User: How does this nanobody sit on its target, a phage protein?

Target: MAKLKRNIIQLVEDPKANEIKLQTYLTPHFISFEIVYEAMDLIDDIEDENSTMKPREIADRLMDMVVKIYDNQFAVKDLKERMHAPDGMNALREQVVFITQGQQTEETRNFIQNMK

Starting nanobody: QVQLQESGGGLVQAGGSLRLSCAASGRTSSIVSMGWFRQAPGKEREFVAAISLILGRTKYVDSVKGRFTISRDNSKNTVYLEMNSLKPEDTAVYYCGALLEFGRITSGPENYNYWGQGTQVTVSS

Predicted structure:
């Protein structure tokens, strides 16, 4: 059986705890090309020369997209409250780069490889 | 962290051509766009061209439109600037910059997060 490329995102399990523990989520085994089109359309809107999107709107739209990529395993509220700051925007970027270009970080590749 | 390395500069006669390369290394999955800027002695760094690594949308300063072409090879984490019909006015140190923030492709150097060390382009008459 062919193994399809997957990505991960890590959220703080309990943001109020003194000890930080991370919960790892993986993208679904299969991601339809419709999700890729939605991500490309979002980036096209963001990069449009005439765009009036402010940084908060961009972040909100990216979070909505990440929730879709992960098939609603978490909600936008979880990203806002449990995403590991100060890396939050970088984490969102990496998810969009993954879905549009198939690129993973070395850390992600190692994590997935060690799951075998 | 991202590291950028420019190459391909040199001395060329007016009307000639050069191809610059900028290879990115390190945490390259974070890069959204890359751009070329240039700085002549005693002047501020000015925008030349930029490209989105995601959709390939490009932006050029008017003075180079039709003469310069920016392109990308995502598999090598490299962008190129093909410069044709070079003029003495194009003489400058050319810098590659990497942008990590989503948004409109920007011509402002203050928005770029990482820079290369530059490559000299000299166009003689």
């Amino acid at each position: 059986m062919a193994k399809l490329k997957r990505n991960i995102i890590q959220l703080v399990e309990d943001p109020k705890a003194n000890e930080i523990k991370l919960q790892t989520y993986l993208t679904p085994h299969f991601i339809s090309f419709e999700i890729v089109y939605e991500a490309m359309d979002l980036i096209d809107d963001i990069e449009d020369e005439n765009s009036t999107m402010k940084p908060r709107e961009i972040a909100d739209r990216l979070m909505d997209m990440v929730v879709k990529i992960y098939d609603n395993q978490f909600a936008v509220k979880d990203l806002k409250e449990r995403m590991h700051a100060p890396d939050g925007m970088n984490a969102l970027r990496e998810q969009v780069v993954f879905i549009t270009q198939g690129q993973q970080t070395e850390e992600t590749r190692n994590f997935i490889q060690n799951m075998k | 962290q991202v590291q950028l390395q420019e190459s391909g500069g040199g001395l060329v006669q007016a009307g000639g051509s050069l191809r610059l390369s900028c290879a990115a290394s390190g945490r390259t999955s974070s890069i959204v766009s890359m751009g070329w800027f240039r700085q002549a002695p005693g002047k501020e760094r000015e925008f030349v061209a930029a490209i989105s690594l995601i959709l390939g949308r490009t932006k050029y300063v008017d003075s180079v439109k039709g003469r310069f072409t920016i392109s990308r090879d995502n598999s090598k984490n490299t962008v190129y600037l093909e410069m044709n019909s070079l003029k003495p006015e194009d003489t400058a140190v050319y810098y590659c910059g990497a942008l990590l923030e989503f948004g409109r492709i920007t011509s402002g150097p203050e928005n770029y997060n990482y820079w290369g060390q530059g490559t000299q382009v000299t166009v003689s008459s």

Advisor: All structures and binding effects here are computed, not measured, and numbering runs sequentially along each chain. The binder's CDR1 meets target Asn90, Arg93 and Glu94. CDR2 covers the helix bearing target Met40, Ile43, Asp44 and Glu47. CDR3 sets Phe102 against target Ile43, Leu62, Arg93 and Val96, and reaches the loop around target Glu49.

User: Binder Ser29, in CDR1, only grazes target Glu94, Val97, Gln103 and Thr105. Does p.Ser29Leu weaken or strengthen the association?

Advisor: It is predicted to strengthen it, so this becomes the working design. Leucine rests against target Val97, Gln103, Gln104 and Thr105, probably filling space that serine leaves open.

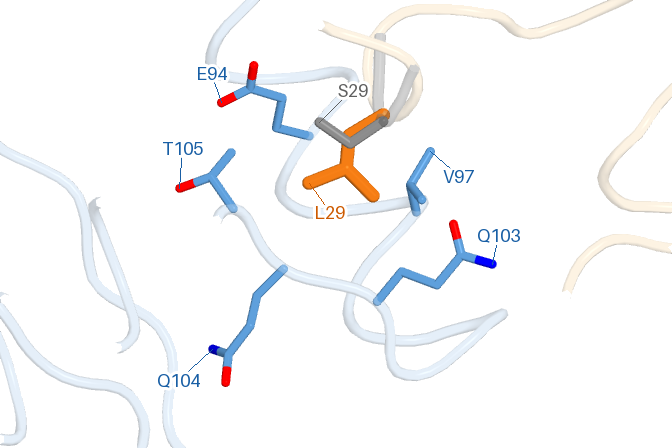
Close-up of p.Ser29Leu (old side chain gray, new orange) with target Glu94, Val97 and Gln103 to Thr105 (blue). Throughout, dashed lines are the polar contacts of just the one model drawn; the discussion ignores those that don't recur across predictions.

User: Binder Arg27 touches target Asn90 and forms a salt bridge with Glu94. In CDR3, Gly103 brushes target Ile46 and Glu47, and Arg104 lies along Asp48, Glu49 and Ser51, hydrogen-bonding to the Glu49 backbone. What is your verdict on p.Arg27Asn + p.Gly103Tyr + p.Arg104Ile?

Advisor: Very unfavourable: predicted binding drops sharply, with no reliable pose. Removing two positive charges facing acidic residues may hurt, but no single change can be blamed.

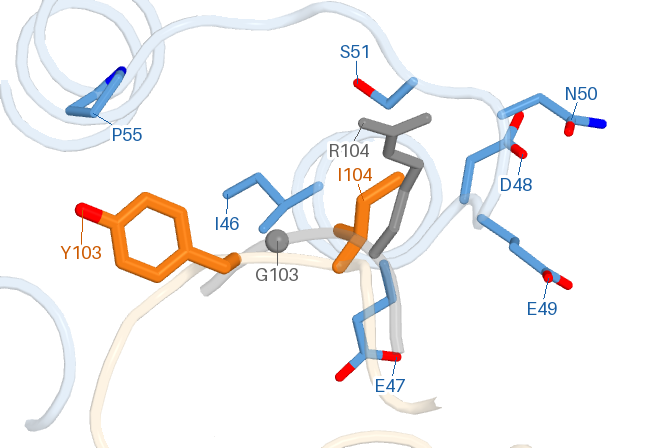
Close-up of p.Arg104Ile and p.Gly103Tyr with target Ile46 to Ser51 and Pro55.

User: In CDR2, Leu55 contacts target Met40, Ile43 and Asp44, while Arg57 pairs with Asp44 and bonds to its backbone and Glu47's. Does p.Arg27Gln + p.Leu55Ile + p.Arg57Pro give the target a stronger partner?

Advisor: No, a far weaker one is predicted, without a dependable placement. Neither glutamine nor proline can form arginine's salt bridges, though the three effects are inseparable.

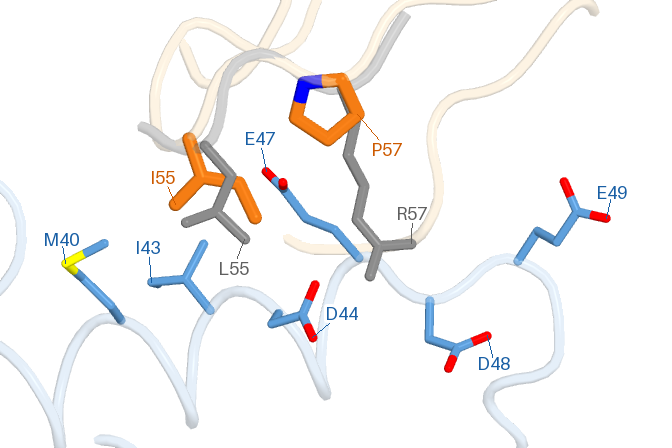
Close-up of p.Leu55Ile and p.Arg57Pro with target Met40, Ile43, Asp44 and Glu47 to Glu49.

User: At that same Met40 patch, does the binder attach better after p.Leu55Phe alone?

Advisor: No, much less well in the model, and its position becomes uncertain. Leucine's shape may suit this helix face better than a rigid ring.

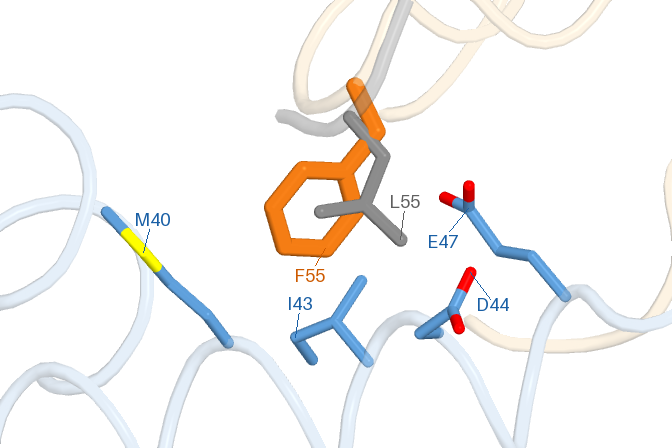
Close-up of p.Leu55Phe with target Met40, Ile43, Asp44 and Glu47.

User: The backbone of CDR3's Leu100 hydrogen-bonds to target Arg93. Assess whether p.Leu100Val damages binding.

Advisor: It doesn't; predicted binding is stable, and the working design keeps leucine. Valine also leans on Arg93 and preserves the bond, which needs no particular side chain.

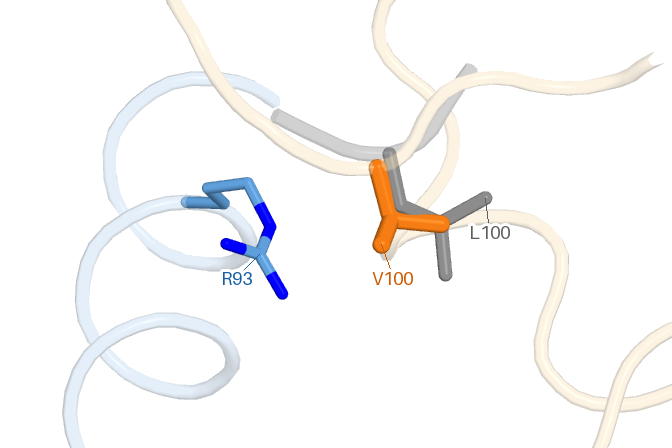
Close-up of p.Leu100Val with target Arg93.

User: Binder Arg104 lies along the target's acidic loop. Does p.Arg104Trp weaken or strengthen the association?

Advisor: It greatly weakens the predicted association, leaving no trustworthy pose. The bulky ring may fit this loop poorly.

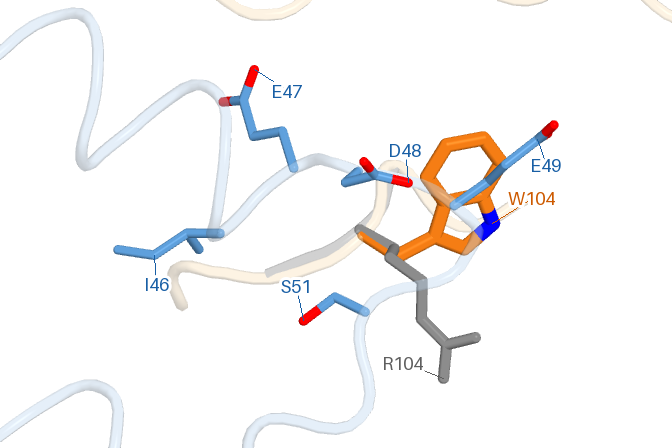
Close-up of p.Arg104Trp with target Ile46 to Glu49 and Ser51.

User: CDR1's Ile31 has no lasting target contact. What is your verdict on p.Ile31Thr?

Advisor: Strongly unfavourable; computed binding falls and no pose is convincing. Contacts don't explain this, though isoleucine might support the loop's shape.

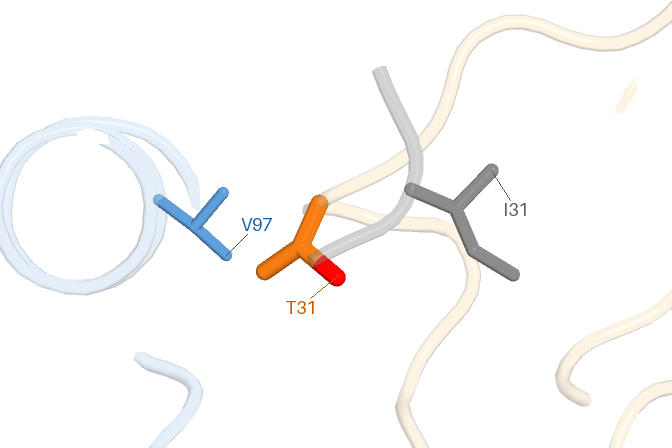
Close-up of p.Ile31Thr, laid onto the earlier design's pose, with target Val97.

User: Binder Leu29 touches target Val97 and Gln103 to Thr105. Does p.Leu29Tyr make a stronger partner?

Advisor: No, a weaker one is expected. Tyrosine meets target Glu94 and Thr105 but loses the other three contacts, suggesting that shape matters beyond size.

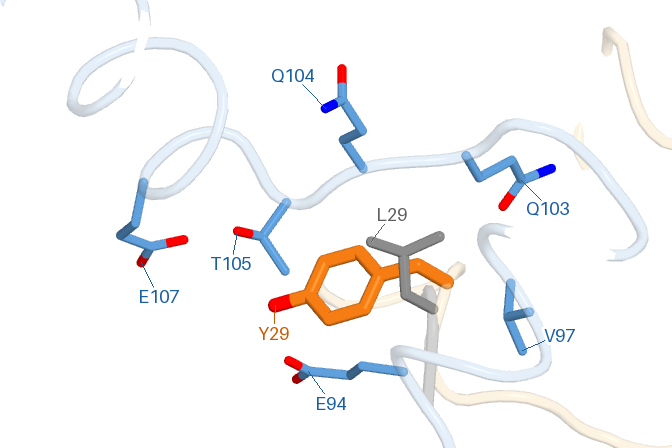
Close-up of p.Leu29Tyr with target Glu94, Val97, Gln103 to Thr105 and Glu107.

User: Binder Gly103 skims target Ile46 and Glu47. Is attachment better after p.Gly103His?

Advisor: No, predicted attachment is about as before, so glycine stays. Histidine likewise only skims them. Gains elsewhere, including binder Lys59's salt bridge with target Glu49, may offset losses such as binder Asn74's hydrogen bond to target Gln101.

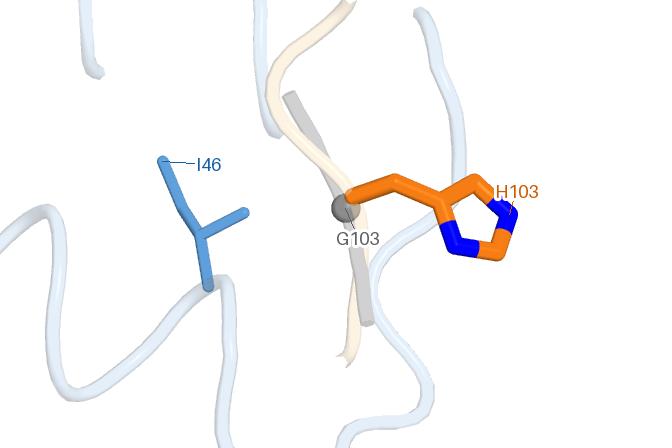
Close-up of p.Gly103His with target Ile46.

User: Binder Arg104 still bonds to target Glu49's backbone. Assess whether p.Arg104Pro damages binding.

Advisor: It doesn't; predicted binding improves, and proline joins the working design. It nestles against target Glu47, Asp48 and Glu49, although the hydrogen bond goes and binder Phe102 loses target Val96. Positive charge is apparently dispensable here, and the compact ring may steady CDR3.

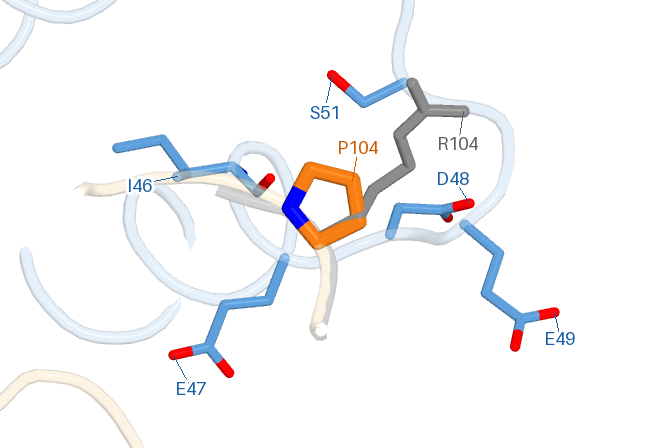
Close-up of p.Arg104Pro with target Ile46 to Glu49 and Ser51.

User: In CDR2, Ser52 hydrogen-bonds to target Glu47 and Leu53 now hardly reaches target Gln101. CDR3's Asn111 makes no regular contact. Does p.Ser52Thr + p.Leu53Arg + p.Asn111Asp weaken or strengthen the association?

Advisor: It strengthens it in the prediction, and all three carry forward. Thr52 keeps its bond and adds packing against Glu47. Arg53 lies on target Val97 and hydrogen-bonds to Gln103, using both its hydrocarbon stem and polar tip. Asp111 stays clear. Elsewhere, binder Leu29 and Ser30 gain contacts with target Glu94, while binder Ile54 loses a backbone bond to target Gln101. Credit belongs to the set.

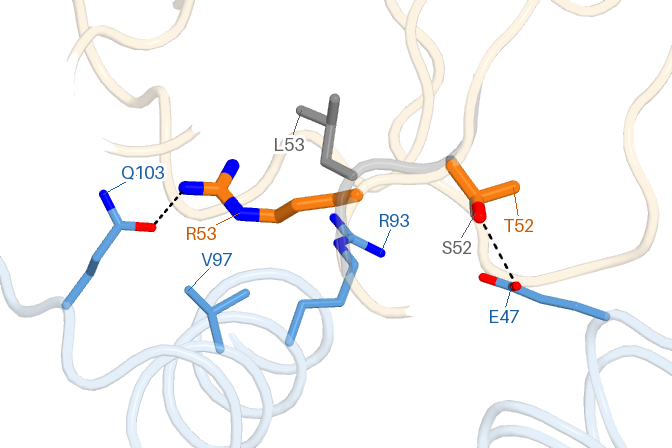
Close-up of p.Leu53Arg and p.Ser52Thr with target Glu47, Arg93, Val97 and Gln103.

User: Binder Arg27 now forms salt bridges with target Asp87 and Glu94, Ser30 bonds to target Asn90, Arg93 and Glu94, and Leu55 still covers the Met40 patch. What is your verdict on p.Arg27Lys + p.Ser30Gly + p.Leu55Phe?

Advisor: Unfavourable; modelled binding goes down. Lys27 holds no steady contact, and Gly30 retains only its backbone bond to Arg93. Phe55 keeps leucine's partners, so the ring can be accommodated here. The lost polar contacts may contribute, but their effect isn't isolated.

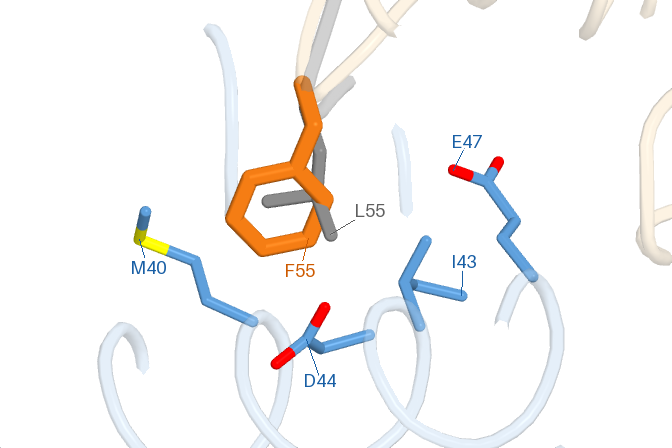
Close-up of p.Leu55Phe with target Met40, Ile43, Asp44 and Glu47.

User: Binder Thr52 and Pro104 both press on target Glu47, and Arg57 grips it and Asp44. Does p.Thr52Ser + p.Arg57Lys + p.Pro104Arg make a stronger partner?

Advisor: No, a weaker one, by prediction. Ser52 keeps only its hydrogen bond. Lys57 keeps the salt bridge but loses the bond to Glu47's backbone. Arg104 trades Glu47 for a bond to target Ser51's backbone. All three loosen the hold on Glu47, a plausible shared cause.

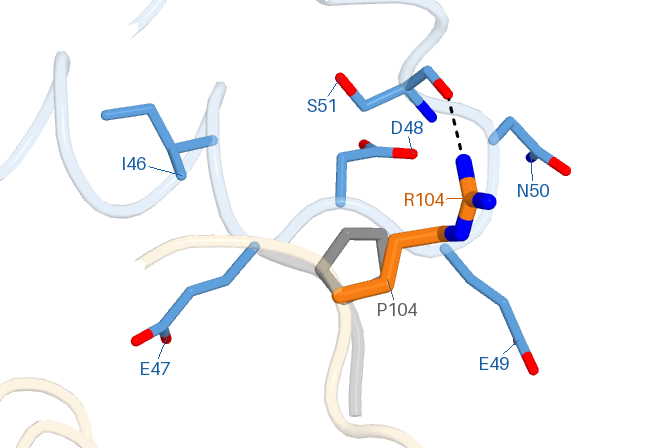
Close-up of p.Pro104Arg with target Ile46 to Ser51.

User: CDR3's Ser107 doesn't engage the target. Is attachment better after p.Ser107Thr?

Advisor: No, it is modelled as about the same, and serine stays. Threonine's extra methyl finds no target partner.

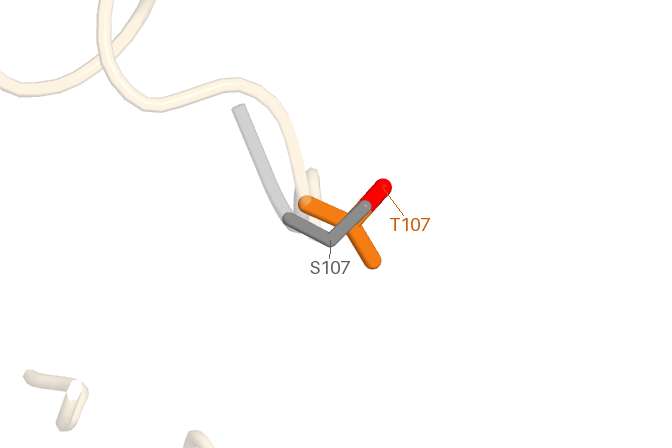
Close-up of p.Ser107Thr, with no target residue near enough to draw.

User: CDR3's Leu99 also lacks a steady contact. Assess whether p.Leu99Arg damages binding.

Advisor: It doesn't; expected binding holds level, and leucine stays. Arginine doesn't engage the target either, probably explaining the indifference.

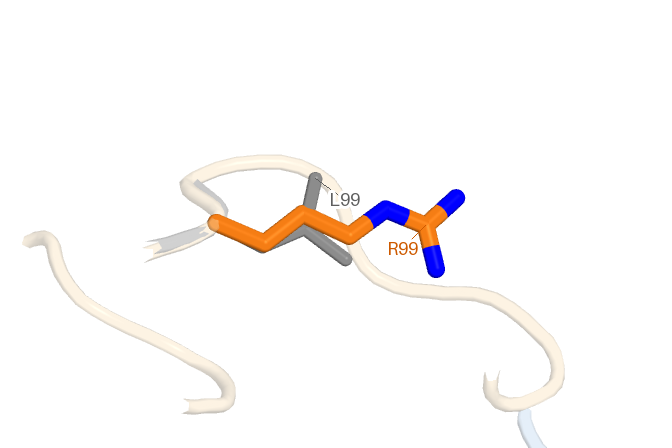
Close-up of p.Leu99Arg, with no target residue near enough to draw.

User: Which design is best overall?

Advisor: The one carrying p.Ser29Leu + p.Ser52Thr + p.Leu53Arg + p.Arg104Pro + p.Asn111Asp. It is predicted to bind far better than the start, with a confidently modelled interface.

Final nanobody: QVQLQESGGGLVQAGGSLRLSCAASGRTLSIVSMGWFRQAPGKEREFVAAITRILGRTKYVDSVKGRFTISRDNSKNTVYLEMNSLKPEDTAVYYCGALLEFGPITSGPEDYNYWGQGTQVTVSS

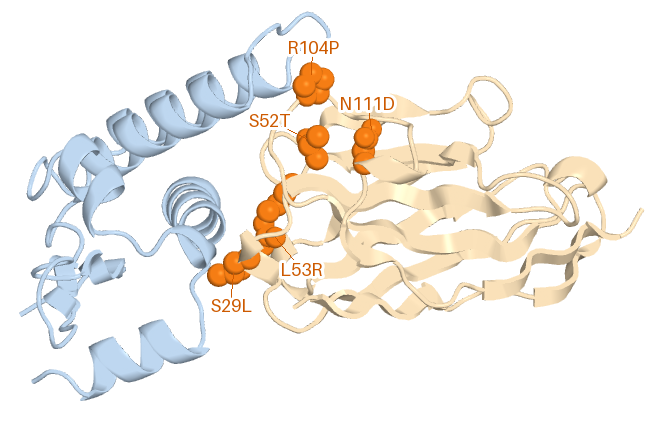
The whole final complex, with the target pale blue, the binder pale orange and side chains differing from the start as orange spheres.

User: What does this target want from a binder?

Advisor: The predictions favor a hydrophobic centre, with binder Ile54, Leu55 and Phe102 around target Ile43, flanked by polar contacts. On one side, binder Arg27 and Ser30 engage target Glu94 and its neighbours, with Leu29 against the Gln103 loop and Arg53 on Val97. On the other, binder Thr52, Arg57 and compact Pro104 surround target Glu47. Support for the residues at 27, 30, 52, 53 and 57 comes from contacts and combined changes.

The substitutions tried singly at 99, 100, 103 and 107 make little predicted difference. The predictions argue against tyrosine at 29, phenylalanine at 55, tryptophan at 104 and threonine at 31, even though Ile31 has no steady target contact.